User: What is the target?

Model: It is a four-helix bundle protein from the Terrabacteria group of bacteria.

User: Where does the binder sit? Here are the sequences.

Target: MSDYRTLDVWQLSHATRLEIYRLTASYPSSEQFGLISQTRRAASSITSNVAEGAGRGSRREYGRFLSYAIGSANETEDHLLLARDLGYLQPDTWRSITERLERIRSMLIRLRSYLLSAPNDAYPTTGNG

Starting 66-residue minibinder: MFNESFVRFLAPAVYDYYKERGIDLSIEELTDIFLSDFFSSFVEGKEERYELTKRIFREIREEKNS

Modelled complex:
């Protein structure tokens, strides 16, 4: 049984998702079905793609879901930039949450690089060691 | 709880990554990289986690050499 919740990247993404729910709760109510909904959905997709990939059982499939998670991190960052420029987020708050997203993105890229650099489900390799 | 079967899924990918690049790492180096990259915030059972992971990398190396 895979327990993706022990991964550093899942834990940071979940904490970031919780903070995004808190921050977006103070946006204007006119954004309920706009930036509030869109930002929360993008942030949740980071954690859900990490979880979904862990259940697939193949390196290639997990790598694909990590690519989706990276895309969701980029989308979350894009929404937060707009929120800052509209005045919904203070610059220091925006910087703090954006730095967490960059760490998340770096972790996802590194995990994906391990998974996609090896033959799919092949075990063992024929390398001389 | 630190899941042995999840480690057994990920560790070969890390092992193969460095092997394919011609980077010869010790079991201890592989274990340190693996845990620092993916499991550094999981504090419970840190020594058990290290010894399990080290054992798994040792097994992977033995299987690839047999």
């Amino acid at each position: 049984m895979s327990d993706y919740r022990t991964l550093d990247v899942w834990q940071l993404s979940h904490a970031t998702r919780l903070e995004i729910y808190r921050l977006t709760a103070s946006y204007p109510s006119s954004e309920q079905f706009g930036l509030i909904s869109q930002t929360r959905r993008a942030a949740s997709s980071i954690t859900s793609n990490v979880a979904e990939g862990a259940g697939r059982g193949s390196r290639r499939e997990y790598g694909r879901f990590l690519s989706y998670a990276i895309g969701s991190a980029n989308e979350t960052e894009d929404h937060l930039l707009l929120a800052r420029d509209l005045g919904y987020l203070q610059p220091d708050t925006w910087r703090s949450i954006t730095e967490r997203l960059e760490r998340i993105r770096s972790m996802l890229i590194r995990l994906r690089s391990y998974l996609l650099s090896a033959p799919n489900d092949a075990y063992p390799t024929t390398g001389n060691g | 709880m630190f899941n042995e079967s999840f480690v057994r899924f990920l560790a070969p990918a890390v092992y193969d990554y460095y092997k394919e690049r011609g980077i010869d790492l010790s079991i201890e180096e592989l274990t340190d990289i693996f845990l620092s990259d993916f499991f550094s915030s999981f504090v419970e059972g840190k020594e058990e986690r290290y010894e399990l992971t080290k054992r798994i990398f040792r097994e992977i190396r033995e299987e690839k050499n047999s």

Model: It covers the target's N-terminal stretch through Gln11, the region from Ala54 to Tyr62, and the helix running from Arg110 to Ser117. All structures and outcomes here come from prediction, not measurement, and real binding may differ.

User: Each round substitutes binder residues in the best design so far, and the partners I name are the target's. First helix: tyrosine 17 to proline. Tyr17 rests against Ser113, Tyr114 and Ser117. Is binding impaired?

Model: Yes, severely, in the prediction. No reliable pose emerges. Proline removes the ring and probably disrupts the helix.

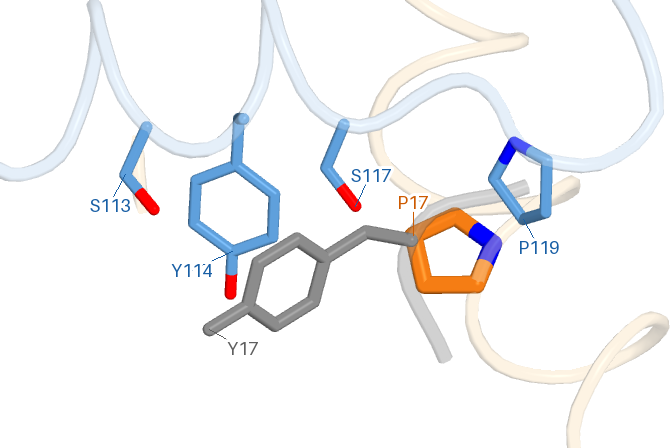
Tyrosine 17 to proline, with the old side chain gray, the new one orange, and target residues including Ser113, Tyr114 and Ser117 blue. These views use one predicted model apiece and draw its polar contacts as dashes; the description keeps to bonds found in a majority of the models.

User: Second helix: aspartate 37 to glycine. Asp37 forms a salt bridge with Arg110 and a hydrogen bond with Tyr114. Is this bad news?

Model: Yes, predicted binding suffers greatly, and the placement becomes uncertain. Glycine can make neither side-chain interaction and may loosen the helix.

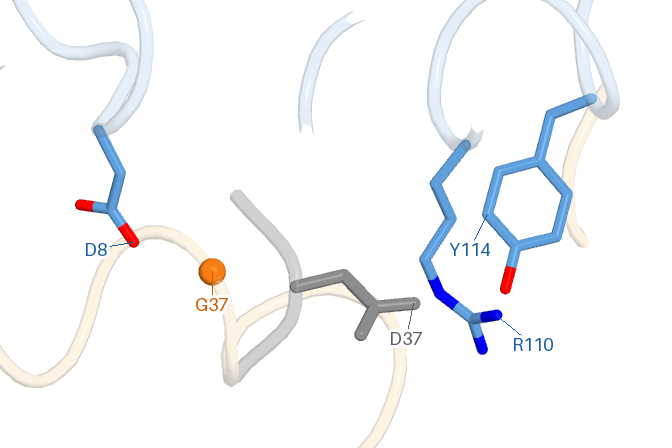
Aspartate 37 to glycine, overlaid on the earlier pose, with target Asp8, Arg110 and Tyr114.

User: First helix: phenylalanines 6 and 9 to tyrosine. Phe6 nestles among Ser2, Asp3, Tyr4, Leu7, Ala54 and Tyr62; Phe9 meets Gly57, Ser58, Arg59 and Tyr62. Which way would binding move?

Model: Sharply downward, by prediction. Tyr6 hydrogen-bonds to the target's Tyr62 and Tyr9 to its Ser58 backbone, but much packing disappears. The hydroxyls may fit poorly, though neither can be blamed individually.

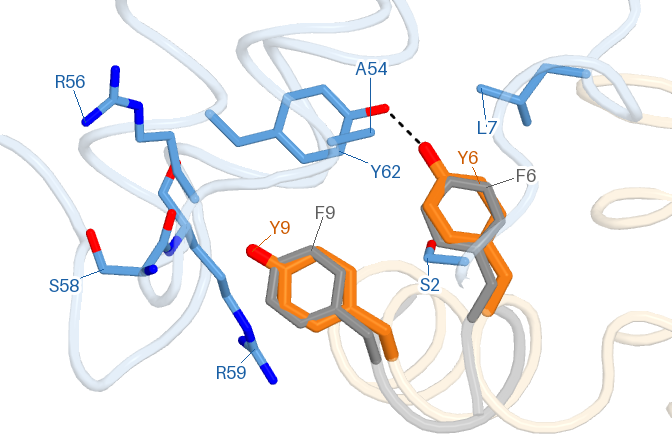
Phenylalanines 6 and 9 to tyrosine, with target residues including Leu7, Ala54, Ser58 and Tyr62.

User: In the loop after the second helix, Phe42 grazes Thr6, Asp8 and Gln11. Does phenylalanine 42 to asparagine favour binding or disfavour it?

Model: Neither, the model suggests. Asn42 hydrogen-bonds to the target's Thr6 backbone and Gln11, perhaps merely replacing bonds to water.

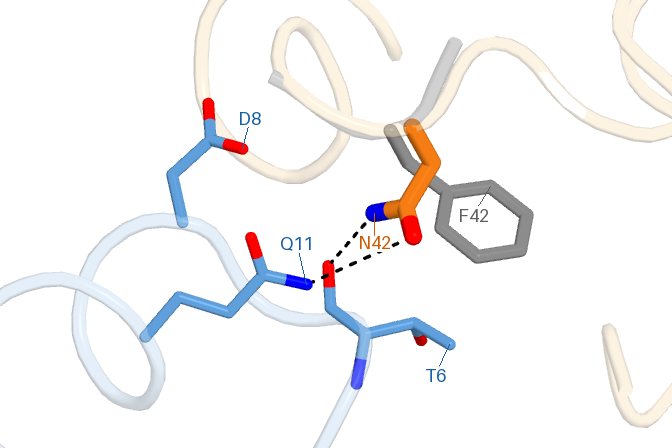
Phenylalanine 42 to asparagine, with target Thr6, Asp8 and Gln11.

User: First helix: glutamate 20 to isoleucine. Glu20 only brushes Ser117, Ala118 and Pro119. Should we expect improvement?

Model: No, expect no meaningful change. Ile20 lies against the target's Ala118 and Pro119, probably too peripheral to matter.

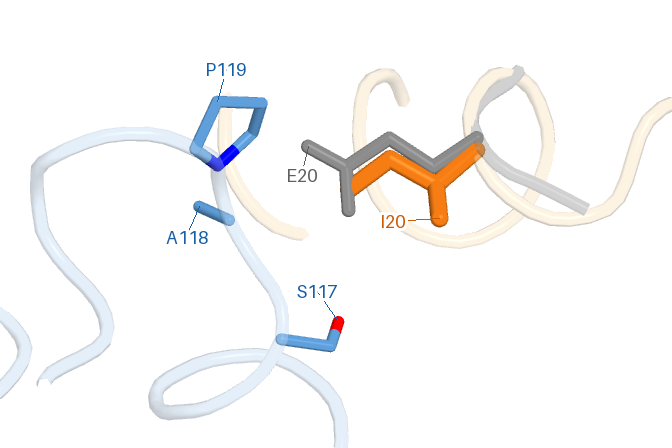
Glutamate 20 to isoleucine, with target Ser117, Ala118 and Pro119.

User: Same helix: alanine 13 to aspartate with valine 14 to phenylalanine. Ala13 touches Arg59, Tyr114 and Leu115, and Val14 touches Tyr114. Does the binder bind better?

Model: No, it is predicted to bind far worse, with no dependable pose. A buried charge, an oversized ring, or both could be responsible.

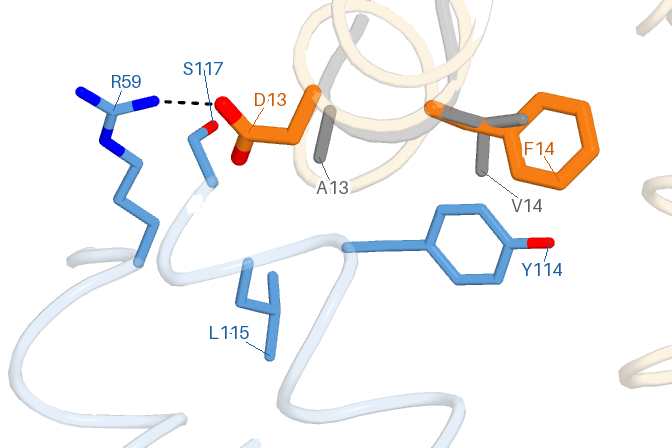
Alanine 13 to aspartate and valine 14 to phenylalanine, with target Arg59, Tyr114 and Leu115.

User: Take lysine 19 to arginine, in the first helix, with phenylalanine 42 to glutamine. Lys19 has no lasting target contact, and Phe42 only light ones. Is binding impaired?

Model: No, predicted binding is preserved. Arg19 stays uninvolved and Gln42 skims the target's Thr6 and Gln11, so little changes. The starting design remains the best so far.

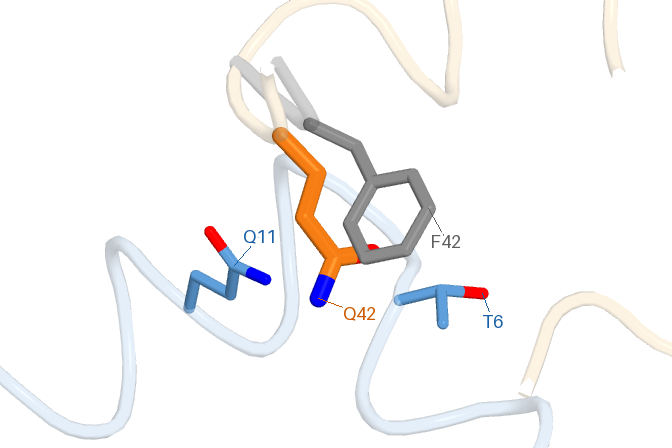
Phenylalanine 42 to glutamine, with target Thr6 and Gln11.

User: Is alanine 13 to serine bad news? Ala13 sits against Arg59, Tyr114 and Leu115.

Model: Yes, modelled binding suffers badly. Ser13 hydrogen-bonds to the target's Arg59 but loses alanine's packing, and the binder's Phe6 loses some too. This spot likely prefers a small nonpolar group.

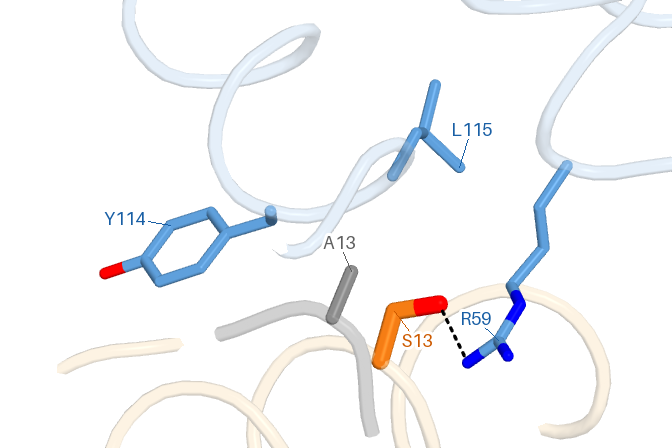
Alanine 13 to serine, with target Arg59, Tyr114 and Leu115.

User: In the loop: serine 41 and phenylalanine 42 both to leucine. Ser41 hydrogen-bonds to Asp8 and Gln11, while Phe42 grazes them and Thr6. Which way does binding go?

Model: Upward, by prediction, and both substitutions carry forward. Leu41 keeps the backbone bond to the target's Asp8 and packs against Asp8 and Gln11, while Leu42 settles on Thr6. Closer packing may explain the gain, but the credit cannot be divided.

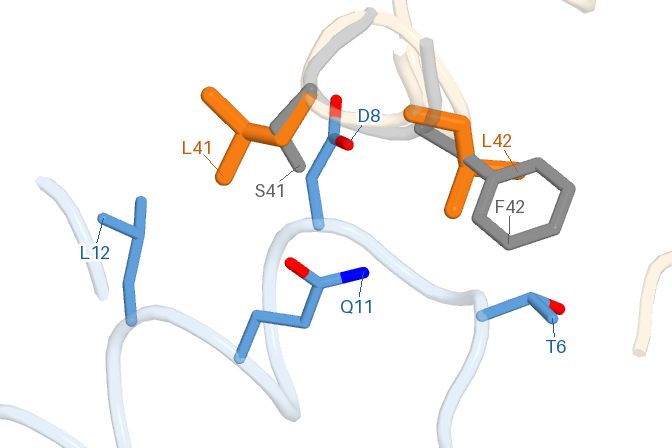
Serine 41 and phenylalanine 42 to leucine, with target Thr6, Asp8, Gln11 and Leu12.

User: Leu41 now leans on Asp8 and Gln11. Does leucine 41 to lysine favour binding?

Model: It is predicted to disfavour it. Lys41 keeps the target's Asp8 but loses Gln11 and forms no salt bridge. Leucine's nonpolar shape seems more useful here than a positive charge.

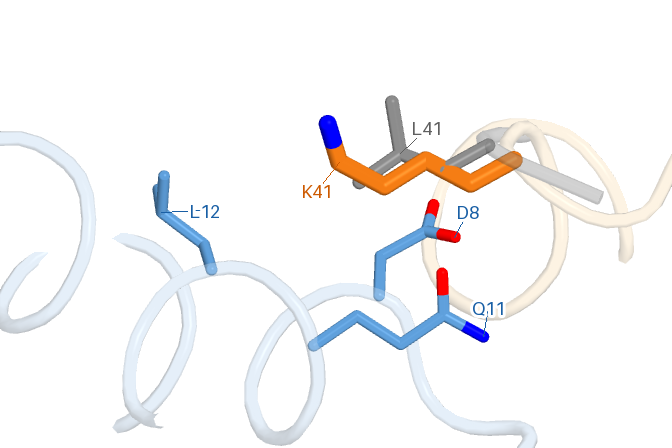
Leucine 41 to lysine, with target Asp8, Gln11 and Leu12.

User: Second helix: phenylalanine 38 to tyrosine. Phe38 presses on Leu111 and Tyr114 and bonds backbone to backbone with Asp8. Should we expect improvement?

Model: No, expect a steep decline. Tyr38 keeps those contacts, reaches the target's Leu7 and hydrogen-bonds to its Leu111 backbone, but the binder's Tyr18 loses its bond to the target's Arg110. The hydroxyl may crowd a snug site.

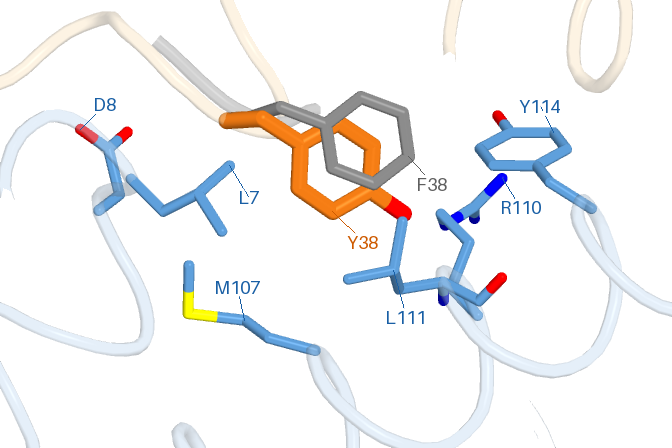
Phenylalanine 38 to tyrosine, with target residues including Leu7, Arg110, Leu111 and Tyr114.

User: In the loop, Phe39 covers Thr6 and Leu7, and its backbone bonds to Asp8. Is binding better with phenylalanine 39 to valine?

Model: No, the prediction is far worse, and the binder's placement is unreliable. Valine is probably too short to cover that patch.

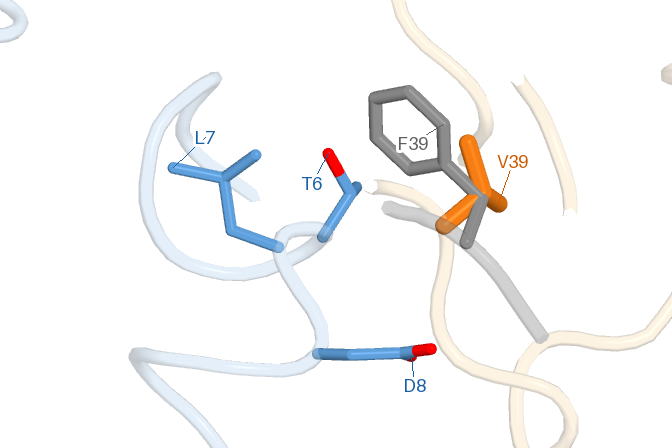
Phenylalanine 39 to valine, with target Thr6, Leu7 and Asp8.

User: Val14 rests on Tyr114. Does valine 14 to asparagine impair binding?

Model: Yes, heavily, according to the model. Asn14 still touches the target's Tyr114, so contacts alone don't explain it. Burying a polar amide may be costly.

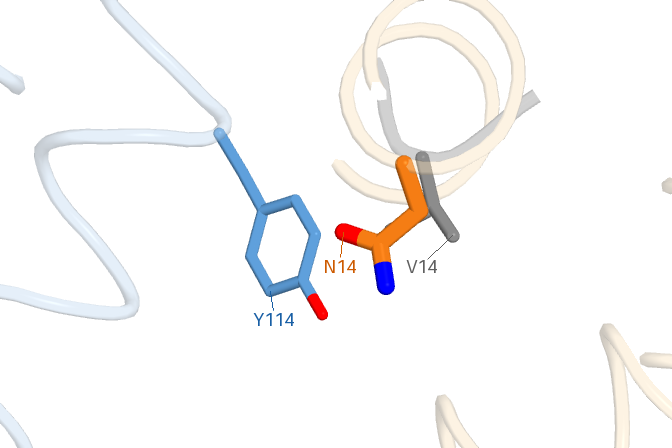
Valine 14 to asparagine, with target Tyr114.

User: First helix: proline 12 to aspartate. Pro12 hardly reaches Arg59. Is that bad news?

Model: No, good news: predicted binding rises, and Asp12 is kept. It forms a salt bridge with the target's Arg59, and the binder's Phe6 and Phe9 gain packing, although its Lys64 now lies near that like-charged arginine. Charge pairing likely helps, and removing proline may relax the helix.

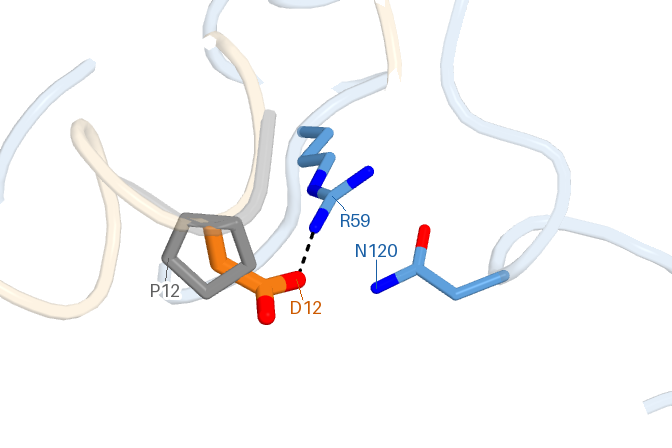
Proline 12 to aspartate, with target Arg59 and Asn120.

User: Phe38 still contacts Asp8, Leu111 and Tyr114. In what direction would phenylalanine 38 to leucine move binding?

Model: Upward, in the model, so Leu38 joins the best design so far. It gives up the target's Tyr114 but retains Leu111 and the Asp8 backbone bond, while the binder's Glu20 settles against the target's Ser117. Given tyrosine's result, a smaller nonpolar group seems to fit more easily.

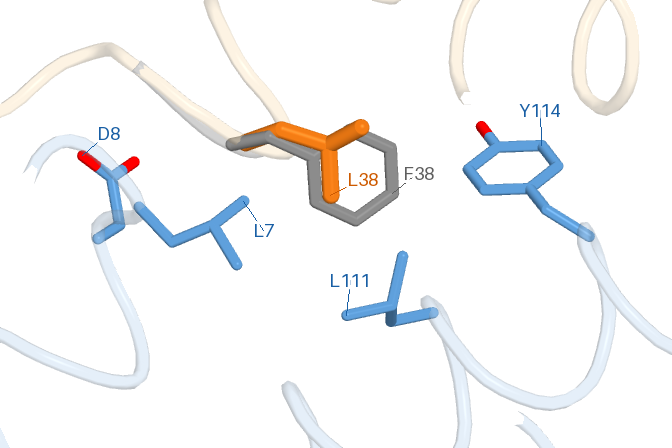
Phenylalanine 38 to leucine, with target Leu7, Asp8, Leu111 and Tyr114.

User: Consider phenylalanine 6 to asparagine with phenylalanine 39 to leucine. Phe6 fills the space by Tyr4, Leu7, Ala54 and Tyr62, and Phe39 covers Thr6 and Leu7. Is binding favoured?

Model: It is strongly disfavoured in the prediction. Asn6 touches only the target's Asp3, and Leu39 only Thr6. Lost nonpolar packing is the likely cause, though each substitution's share is unknown.

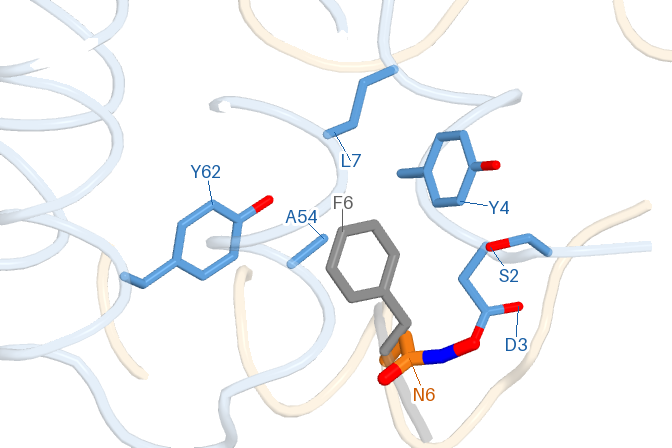
Phenylalanine 6 to asparagine, with target residues including Asp3, Leu7, Ala54 and Tyr62.

User: With valine 14 to tyrosine, where Val14 meets Tyr114, should we expect improvement?

Model: No, expect a large decline, with no trustworthy pose. Together with asparagine's result, this suggests the position needs something both compact and nonpolar.

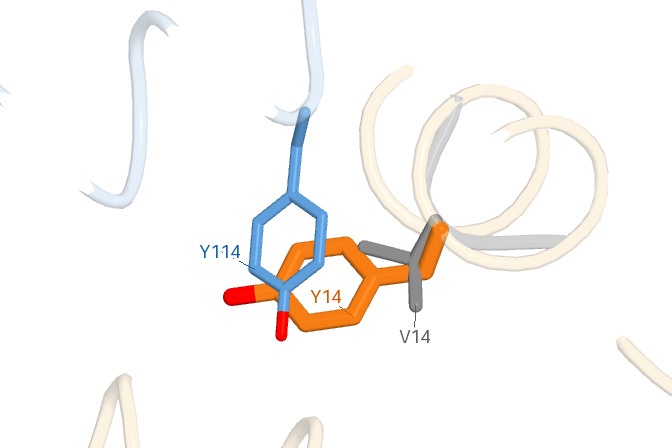
Valine 14 to tyrosine, overlaid on the earlier pose, with target Tyr114.

User: Phe6 and Phe39 both contact Leu7 and its surroundings. Is binding better with phenylalanine 6 to glutamine plus phenylalanine 39 to valine?

Model: No, far worse, by prediction. Gln6 reaches only the target's Asp3, and Val39 just skims Thr6 and Asp8. Val39 was already damaging alone, so glutamine's own effect is unclear.

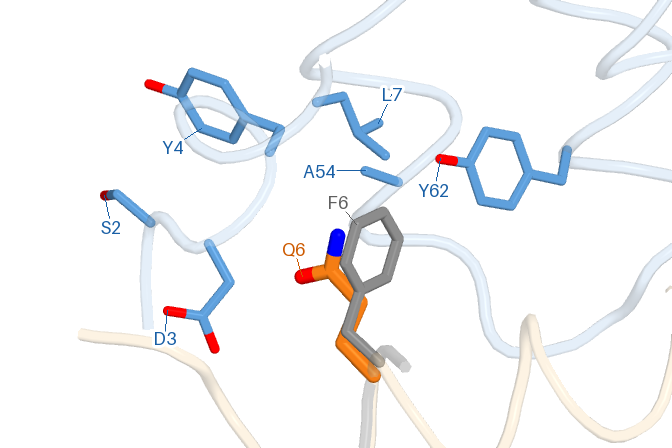
Phenylalanine 6 to glutamine, with target residues including Asp3, Leu7, Ala54 and Tyr62.

User: Glu20 now lies against Ser117. Does glutamate 20 to aspartate impair binding?

Model: No, it is expected to be preserved. The shorter Asp20 has no lasting target contact, again suggesting a peripheral position. Glu20 stays.

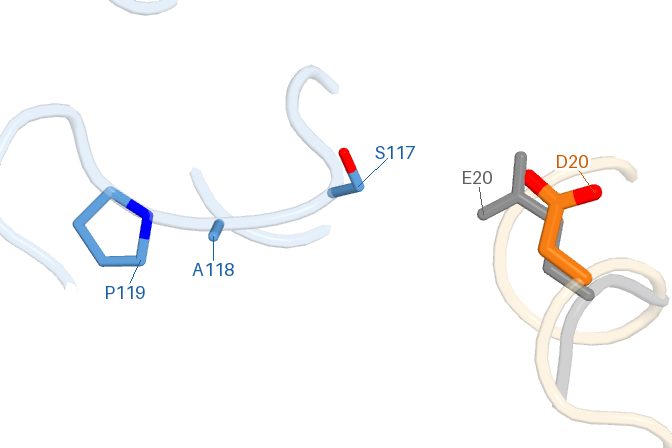
Glutamate 20 to aspartate, with target Ser117, Ala118 and Pro119.

User: Which design is best overall?

Model: The one carrying Asp12, Leu38, Leu41 and Leu42. It is predicted to bind far better than the start, with a confidently modelled interface.

Final sequence: MFNESFVRFLADAVYDYYKERGIDLSIEELTDIFLSDLFSLLVEGKEERYELTKRIFREIREEKNS

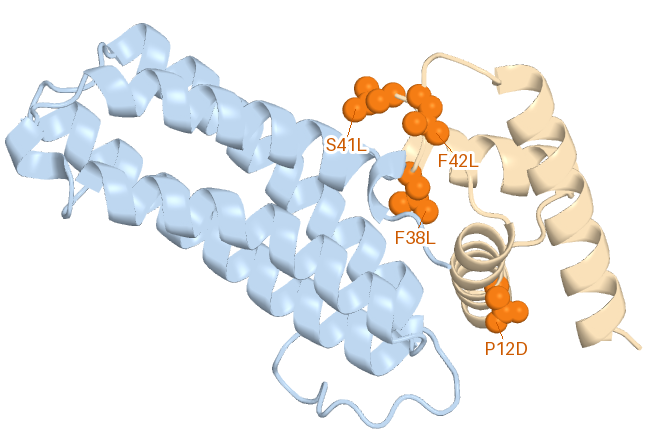
The final complex, target pale blue and binder pale orange, with side chains that differ from the start as orange spheres.

User: What does this target want from a binder?

Model: The predictions favour nonpolar packing bordered by acidic residues. In the first helix, keep Phe6 and Phe9 against the target's N-terminus and Ala54 to Tyr62 region, although they were only changed in combinations. Keep small, nonpolar Ala13 and Val14, along with Tyr17, facing the target's Tyr114 helix. Pair the binder's Asp12 with the target's Arg59, and its Asp37 with the target's Arg110.

Binder position 38 favours leucine over an aromatic ring, 39 a large group like phenylalanine, and 41 leucine over lysine, with the backbone along this stretch bonding to the target's Asp8. Positions 20 and 42, and probably 19, are tolerant.

Avoid proline at 17, glycine at 37, polar groups at 13 and 14, and bulk at 14. Above all, the predictions discourage trading snug nonpolar packing for an extra hydrogen bond.